A binder for this site on a bacterial Mth938-like domain-containing protein has to cover exposed hydrophobic side chains while accommodating the charged and polar groups between them. Much of the surface is made of loops, where phenylalanine, isoleucine and tryptophan lie among serines and basic residues, with an acidic helical stretch alongside.

Target sequence: MKIENYSFGRITIDGKTYISDVIIYPGKVDASWWRKEGHNLQVVDLTDVIKAKPDMLIIGTGSPGLMKVPKETKSHLESQGIEVQVAITAKAVEMFNKIQSEIHQSGKDKRVIAAFHLTC

The starting binder is an antibody Fv: VH: QVQLVQSGAEVKKPGASVKVSCKASGYNLMFAFLNWVRQAPRQGLEWMGMIIVIIGFLRYAQKFKDRVTMTRDTSTSTVYMELSSLRSEDTAVYYCARSDHSSKGPGVLEYWGQGTLVTVSS VL: DIVMTQTPLSLSVTPGQPASISCRSSESLLGFRGKHRLYWYLHKPGQPPQLLIYLASKRDSGVPDRFSGSGSGTDFTLKISRVEAEDVGVYYCMQNYGGLPTFGGGTKVEIK

In silico complex, binder last:
């Protein structure tokens, strides 16, 4: 999976452009992600991510970074053995691509999921 | 409270173009996804296209892509929809509608303008 | 494009009686957390369309509880338990998969 472009409200992944918030799984994109409280990321918004048991979750907090990742949400993810990285979405995209390139080059079996808020 | 205010009714001849405006009252449209939907008397609701206002990204319904142009003026927080080569079947009420990213799911058309009647007659 | 097929085309209902409107999509509308990306709107003459139901089954704020949505996959239903005079109008289902929304053909609800 490679992210080719991100700008406010729009992300292009493996040649396909999405205009909704996304969760990027190994081998698939879920373009129907939304949160119960739009700027407050809760565990309930991540239940499918937790069930997938990734090694790492990269969280993009939106173009200006207005989505909050509360301590209790982050702590819950970490208690499940998930390494959590949080950044504004432009930086989170860079992190995702860098980590995916490193995994590809090293041949490591590391499962990375990304959850990106695309707008405010 | 978000209010979308559209330009007034228009009467056009076949072959002409119409340009309808949509402006938010008390809210900055820069961060909005603005959609255009029309309702013809015999056809129900049809989505025509959308613009991501701040970046100018456009997506048009296939039916309209050769005749519709959507633009914005960020200095006035106004979005425009222009439909060219008008035909009698283009007689409809044209709505702008905002699709916020919200707890109601992606792409919901939640806030609507009052509508603009465009009549195409010879 | 995802085709939305709505039935019936019109309903004539005695006040206080139930009404049921069917919507079928050409593709599954199943999305995140088992929620379906299906919406119901009411369009009354002289007014913009009004959101009634989001995510197939959730009532929008201010919508009376006599309205309910149900269904899964490709088959969805809007029910009005007791039709009132204010419910007259054209009802539309809509999907918005991939940012390309499409509407059903509409169902006109009238009072007998």
């Amino acid at each position: 999976m490679k992210i080719e472009n991100y700008s406010f409200g729009r992300i292009t992944i493996d040649g396909k452009t999405y205009i909704s918030d996304v969760i990027i799984y190994p081998g698939k994109v879920d373009a129907s992600w939304w949160r119960k409280e739009g700027h407050n990321l809760q565990v309930v918004d991540l239940t499918d991510v937790i069930k997938a048991k990734p090694d790492m979750l990269i969280i993009g907090t939106g173009s200006p970074g207005l989505m909050k990742v509360p301590k209790e949400t982050k702590s819950h993810l970490e208690s499940q053995g998930i390494e959590v990285q949080v950044a504004i979405t432009a930086k989170a995209v860079e992190m995702f691509n860098k980590i995916q390139s490193e995994i590809h080059q090293s041949g490591k079996d590391k499962r990375v999921i990304a959850a990106f808020h695309l707008t405010c | 409270q978000v209010q979308l205010v559209q330009s007034g009714a228009e009467v056009k001849k076949p072959g002409a173009s119409v340009k309808v405006s949509c402006k938010a009252s008390g809210y900055n449209l820069m961060f909005a996804f603005l959609n255009w939907v029309r309702q013809a008397p015999r056809q129900g609701l049809e989505w025509m296209g959308m613009i991501i206002v701040i970046i100018g990204f456009l997506r048009y319904a296939q039916k309209f892509k050769d005749r519709v142009t959507m633009t914005r003026d960020t200095s006035t927080s106004t979005v425009y929809m222009e439909l060219s080569s008008l035909r009698s079947e283009d007689t409809a009420v044209y709505y702008c509608a905002r699709s916020d990213h919200s707890s109601k799911g992606p792409g919901v058309l939640e806030y609507w303008g009052q509508g603009t009647l465009v009549t195409v007659s010879s | 494009d995802i085709v939305m097929t709505q039935t019936p085309l019109s309903l004539s209902v005695t006040p206080g009686q139930p009404a049921s409107i069917s919507c079928r999509s050409s593709e599954s509308l199943l999305g995140f957390r088992g929620k379906h990306r299906l919406y119901w709107y009411l369009h009354k003459p002289g007014q913009p369309p009004q959101l009634l139901i989001y995510l197939a089954s959730k009532r929008d704020s201010g919508v009376p509880d006599r309205f309910s949505g149900s269904g899964s996959g490709t088959d969805f239903t809007l029910k009005i338990s007791r039709v009132e005079a204010e419910d007259v109008g054209v009802y539309y289902c809509m999907q918005n998969y991939g940012g390309l929304p499409t509407f059903g053909g509409g169902t006109k609800v009238e009072i007998k």

Residues are numbered sequentially along each chain, not by an antibody scheme. Binder residues are marked heavy or light, and all others belong to the target. The structures and binding effects described here are model predictions, so experiments might show something different. Each variant is made from, and compared with, the current lead, which at first is the starting design.

## Variant 1: light position 32

Changing F to G at light position 32, in CDR-L1, leaves predicted binding about the same. The phenylalanine lies against target I23, D30, S32, W33, W34 and D48, and its backbone hydrogen-bonds to S32. Glycine gives up the packing but keeps a backbone bond to that serine. Meanwhile, light R33 settles against target W34 and K36, and light Y97 against target S32, which may compensate for the missing ring. The edit is not carried forward.

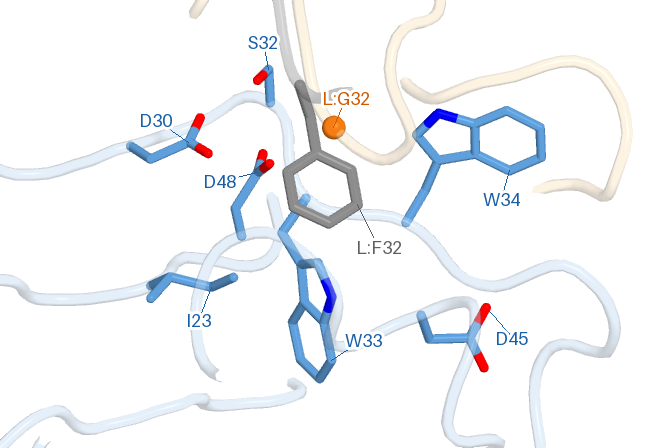
F to G at light position 32, with the old side chain in gray, the new residue in orange, and target residues including I23, S32, W33 and W34 in blue. In every panel, a dashed line is a polar contact in that particular model; the discussion ignores those that don't recur across predictions.

## Variant 2: heavy position 101

With H to P at heavy position 101, in CDR-H3, the variant performs on a par with the current lead in silico. Histidine rests against target H117, whereas proline only grazes target T119. The histidine contact therefore seems to contribute little. The current lead stays.

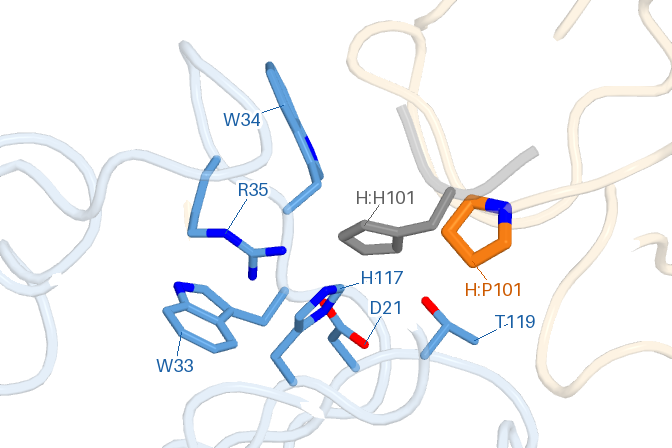
H to P at heavy position 101, shown with target D21, W34, H117 and T119.

## Variant 3: heavy position 54

The variant with I to D at heavy position 54, in CDR-H2, is predicted to bind far more weakly. Isoleucine makes a nonpolar contact with the ring of target F8. With aspartate, the model cannot place the antibody reliably, so there are no new contacts to read. A plausible cause is the cost of stripping water from a carboxylate beside a hydrophobic ring. Isoleucine is retained.

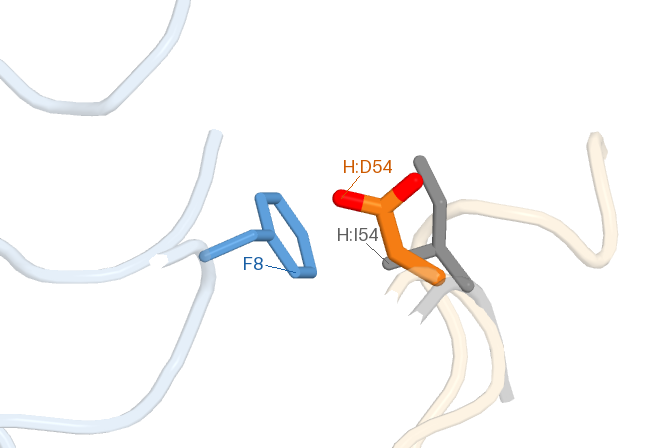
I to D at heavy position 54, shown with target F8.

## Variant 4: heavy position 31

An edit of F to L at heavy position 31, in CDR-H1, makes no clear difference to predicted binding. Leucine touches target F8 and C120 just as phenylalanine does, and elsewhere light R37 gains a hydrogen bond to target S32. Hydrophobic bulk appears sufficient here, with or without an aromatic ring. The edit is not adopted.

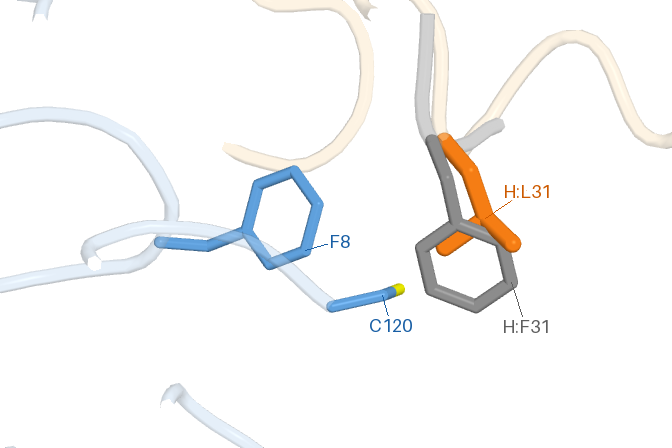
F to L at heavy position 31, beside target F8 and C120.

## Variant 5: heavy position 106

After P to G at heavy position 106, in CDR-H3, the antibody is about as likely to bind, by the model. Proline sits against target S20 and W34, while glycine makes no lasting contact. Light R33 picks up a contact with target W34, perhaps offsetting the loss. The current lead keeps its proline.

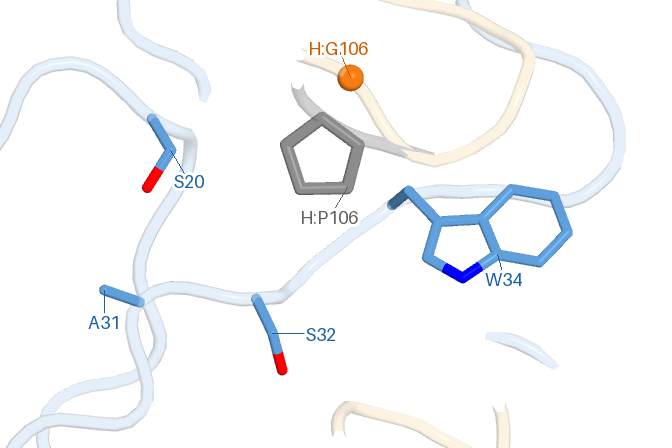
P to G at heavy position 106, with target S20, A31, S32 and W34.

## Variant 6: heavy position 59 and light position 31

Combining R to K at heavy position 59, in CDR-H2, with G to Y at light position 31, in CDR-L1, is expected to give a weaker binder. The arginine hydrogen-bonds to the backbone of target T17, but the shorter lysine finds no stable partner. The glycine only brushes target S32, whereas tyrosine lies against W34, and the backbone of heavy S102 gains a hydrogen bond to that tryptophan.

Losing the arginine bond may outweigh these gains, or the light loop may need glycine's flexibility. The pair does not separate these explanations, and both edits are dropped.

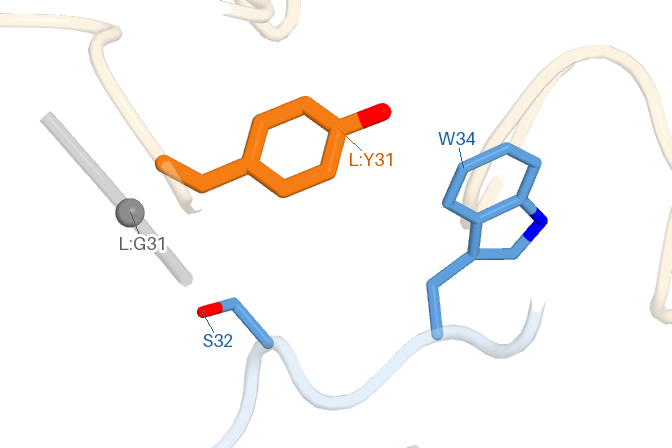
G to Y at light position 31, near target S32 and W34.

## Variant 7: heavy positions 52 and 101

This variant pairs I to L at heavy position 52 with H to V at heavy position 101, and it underperforms by a wide margin in silico. In the current lead, the CDR-H2 isoleucine fits against target G9 and the CDR-H3 histidine against target H117. The variant has no dependable modelled binding arrangement.

Glycine allows a close approach, so the fit over target G9 could be sensitive to shape. The earlier tolerance of proline at heavy 101 also casts suspicion on the leucine, but valine may behave differently. Neither edit is kept.

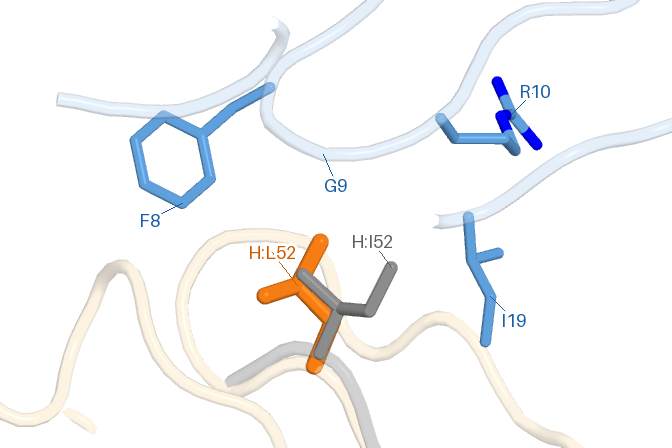
I to L at heavy position 52, with the variant laid onto the current lead's pose beside target F8, G9, R10 and I19.

## Variant 8: heavy position 55

By the model, I to L at heavy position 55, in CDR-H2, makes the antibody much less likely to bind. Isoleucine leans on target R10, whose long side chain offers nonpolar surface as well as charge. The leucine variant cannot be positioned with confidence. Because the two residues are isomers, the result suggests that branching close to the backbone matters for the fit or the loop's shape. Isoleucine stays.

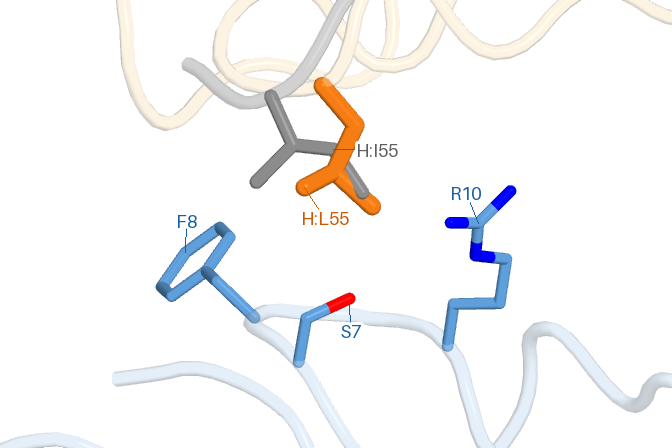
I to L at heavy position 55, shown with target S7, F8 and R10.

## Variant 9: heavy position 103 and light position 97

With S to N at heavy position 103, in CDR-H3, and Y to L at light position 97, in CDR-L3, the antibody is predicted to bind more tightly. The serine's backbone hydrogen bond to target W34 gives way to glancing contacts between asparagine and target W34 and R35. Neither residue at light 97 engages the target consistently. Elsewhere, light F32 gains target V29, and light R37 loses its packing against target S32.

These contacts do not explain the gain, and neither edit can be credited alone. Both are carried forward in the new current lead.

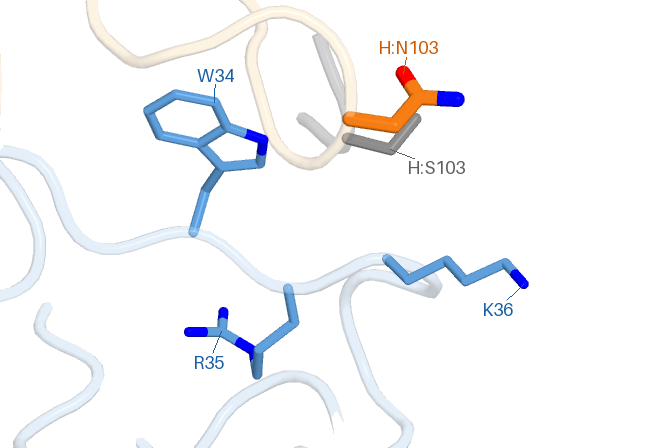
S to N at heavy position 103, with target W34, R35 and K36.

## Variant 10: heavy position 102

On changing S to E at heavy position 102, in CDR-H3, the modelled interface deteriorates. Serine only skims target W34 and R35, while glutamate hydrogen-bonds to target H117, T119 and the backbone of C120. Light R37 also bonds to the backbone of target S32, but heavy F33 loses its contact with target I19. The new bonds may not repay the cost of desolvating a charge and disturbing hydrophobic packing. The edit is discarded.

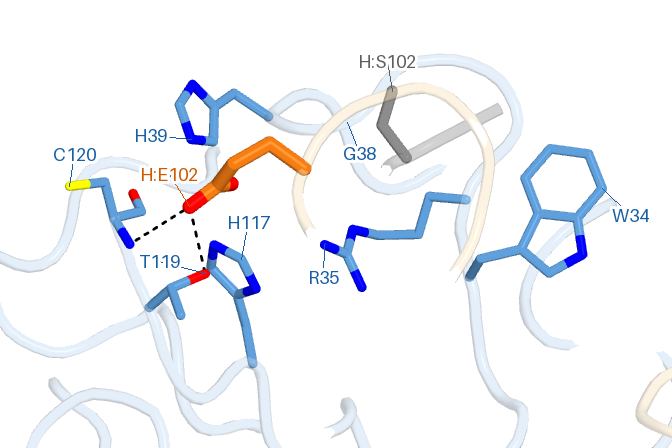
S to E at heavy position 102, among target W34, R35, H117, T119 and C120.

## Variant 11: heavy position 102 and light position 31

Here S to E at heavy position 102 comes with G to N at light position 31, and the variant is expected to be a weaker binder. Glutamate trades the serine's faint contacts for a hydrogen bond to target T119. Asparagine touches and hydrogen-bonds to target S32, where the current lead's glycine has no persistent contact. However, heavy P106 loses target W34 and light F32 loses target V29. Polar bonds again seem to come at the expense of packing, and neither edit is retained.

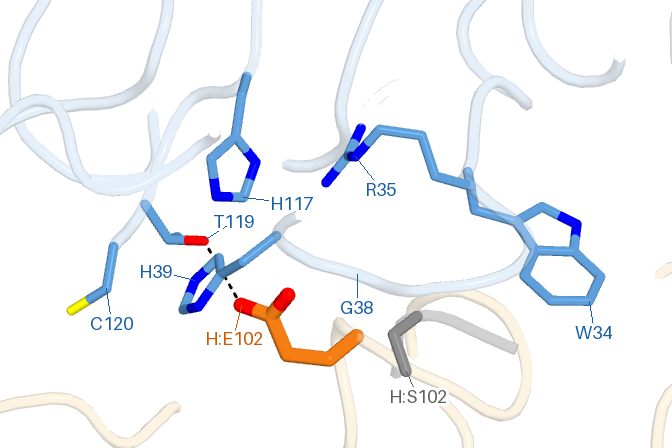
S to E at heavy position 102 in the paired variant, with target W34, R35, H117 and T119.

## Variant 12: heavy positions 30 and 55

Together, M to L at heavy position 30, in CDR-H1, and I to S at heavy position 55 give a variant that underperforms in silico. Heavy 30 has no regular target partner before or after. The isoleucine spans target S7, F8 and R10 in the current lead, and the small, polar serine holds none of them. That loss probably outweighs new contacts from heavy H101 to target D21 and from light R37 to target S32 and W34. The current lead is unchanged.

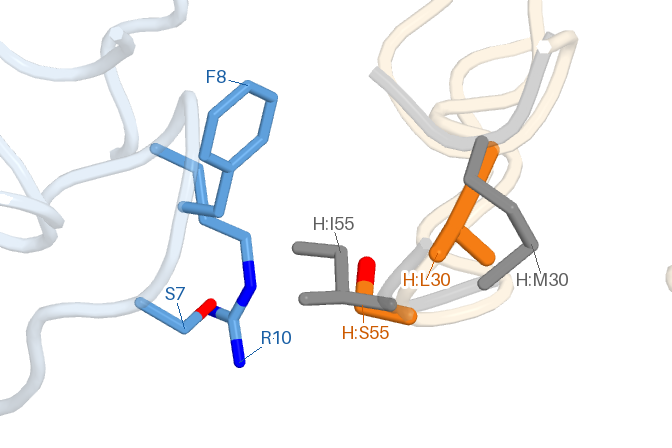
I to S at heavy position 55 and M to L at heavy position 30, with target S7, F8 and R10.

## Variant 13: heavy position 30

On its own, M to L at heavy position 30 leaves predicted binding essentially level. Neither side chain settles on the target, although light R33 gains a salt bridge to target D30 and a hydrogen bond to the backbone of target S32. This points to serine at heavy 55 as the likely liability in the previous variant. Methionine stays.

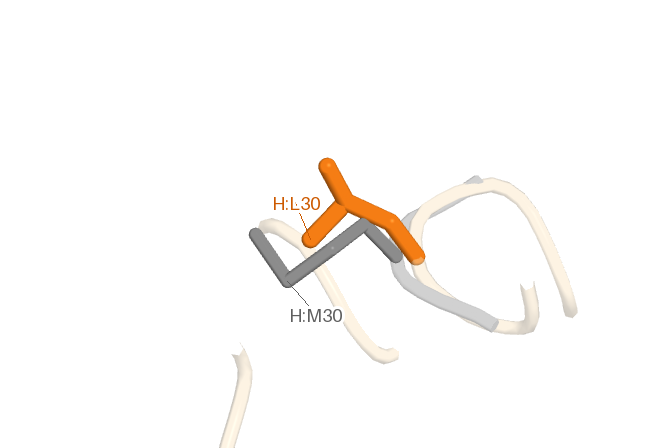
M to L at heavy position 30, with no target residue close enough to be drawn.

## Variant 14: light position 37

With R to L at light position 37, in CDR-L1, the modelled interface improves. Arginine makes only marginal contact with target S32, whereas leucine nestles against it. Target S20 exchanges heavy P106 for heavy H101 as a partner, and light F32 shifts from target V29 and D30 to I23 and S32. A compact, uncharged side chain may let the neighbouring loops seat more comfortably. The edit is kept.

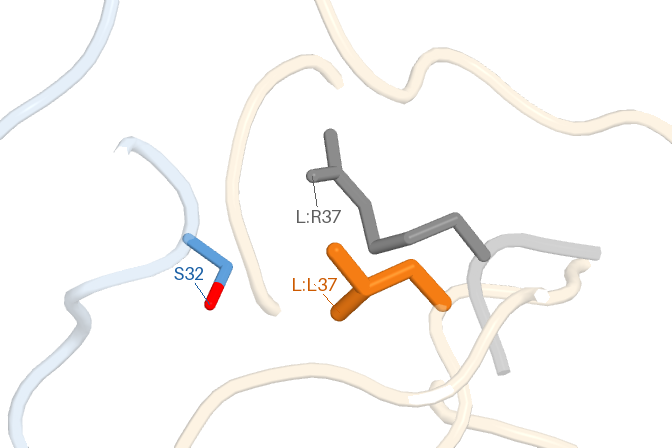
R to L at light position 37, beside target S32.

## The resulting design

Variant 14 is the best design overall and is predicted to bind more tightly than the start, with a confidently modelled interface. It carries S to N at heavy position 103, Y to L at light position 97 and R to L at light position 37.

Final sequences: VH: QVQLVQSGAEVKKPGASVKVSCKASGYNLMFAFLNWVRQAPRQGLEWMGMIIVIIGFLRYAQKFKDRVTMTRDTSTSTVYMELSSLRSEDTAVYYCARSDHSNKGPGVLEYWGQGTLVTVSS VL: DIVMTQTPLSLSVTPGQPASISCRSSESLLGFRGKHLLYWYLHKPGQPPQLLIYLASKRDSGVPDRFSGSGSGTDFTLKISRVEAEDVGVYYCMQNLGGLPTFGGGTKVEIK

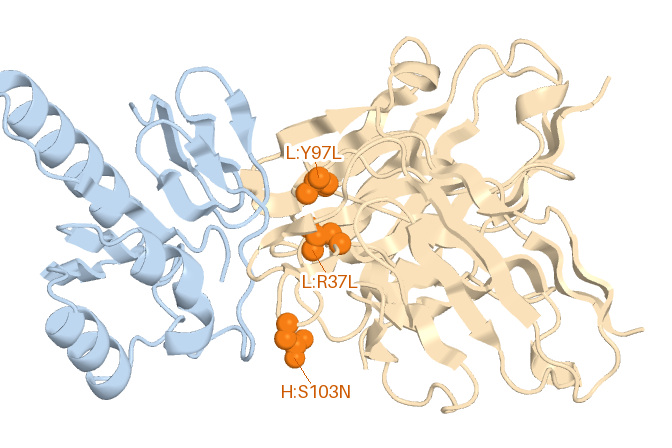
The whole final complex, with the target in pale blue, the binder in pale orange and side chains that differ from the start as orange spheres.

The predictions favor a closely fitted hydrophobic surface over target F8, G9, R10 and I19. The clearest evidence supports isoleucine at heavy 54 and 55, with less direct support for heavy I52 and for heavy R59 reaching the backbone of target T17. Heavy F33, M50 and F57 also line this patch but are untested, while heavy 31 accepts phenylalanine or leucine.

Around target S32 and W34, the model is more forgiving, tolerating glycine at light 32 or heavy 106. It prefers leucine to arginine at light 37, and favors asparagine at heavy 103 together with leucine at light 97. The predictions argue against aspartate beside target F8, against reshaping or shrinking heavy I55, and against glutamate at heavy 102, where added hydrogen bonds come with lost packing.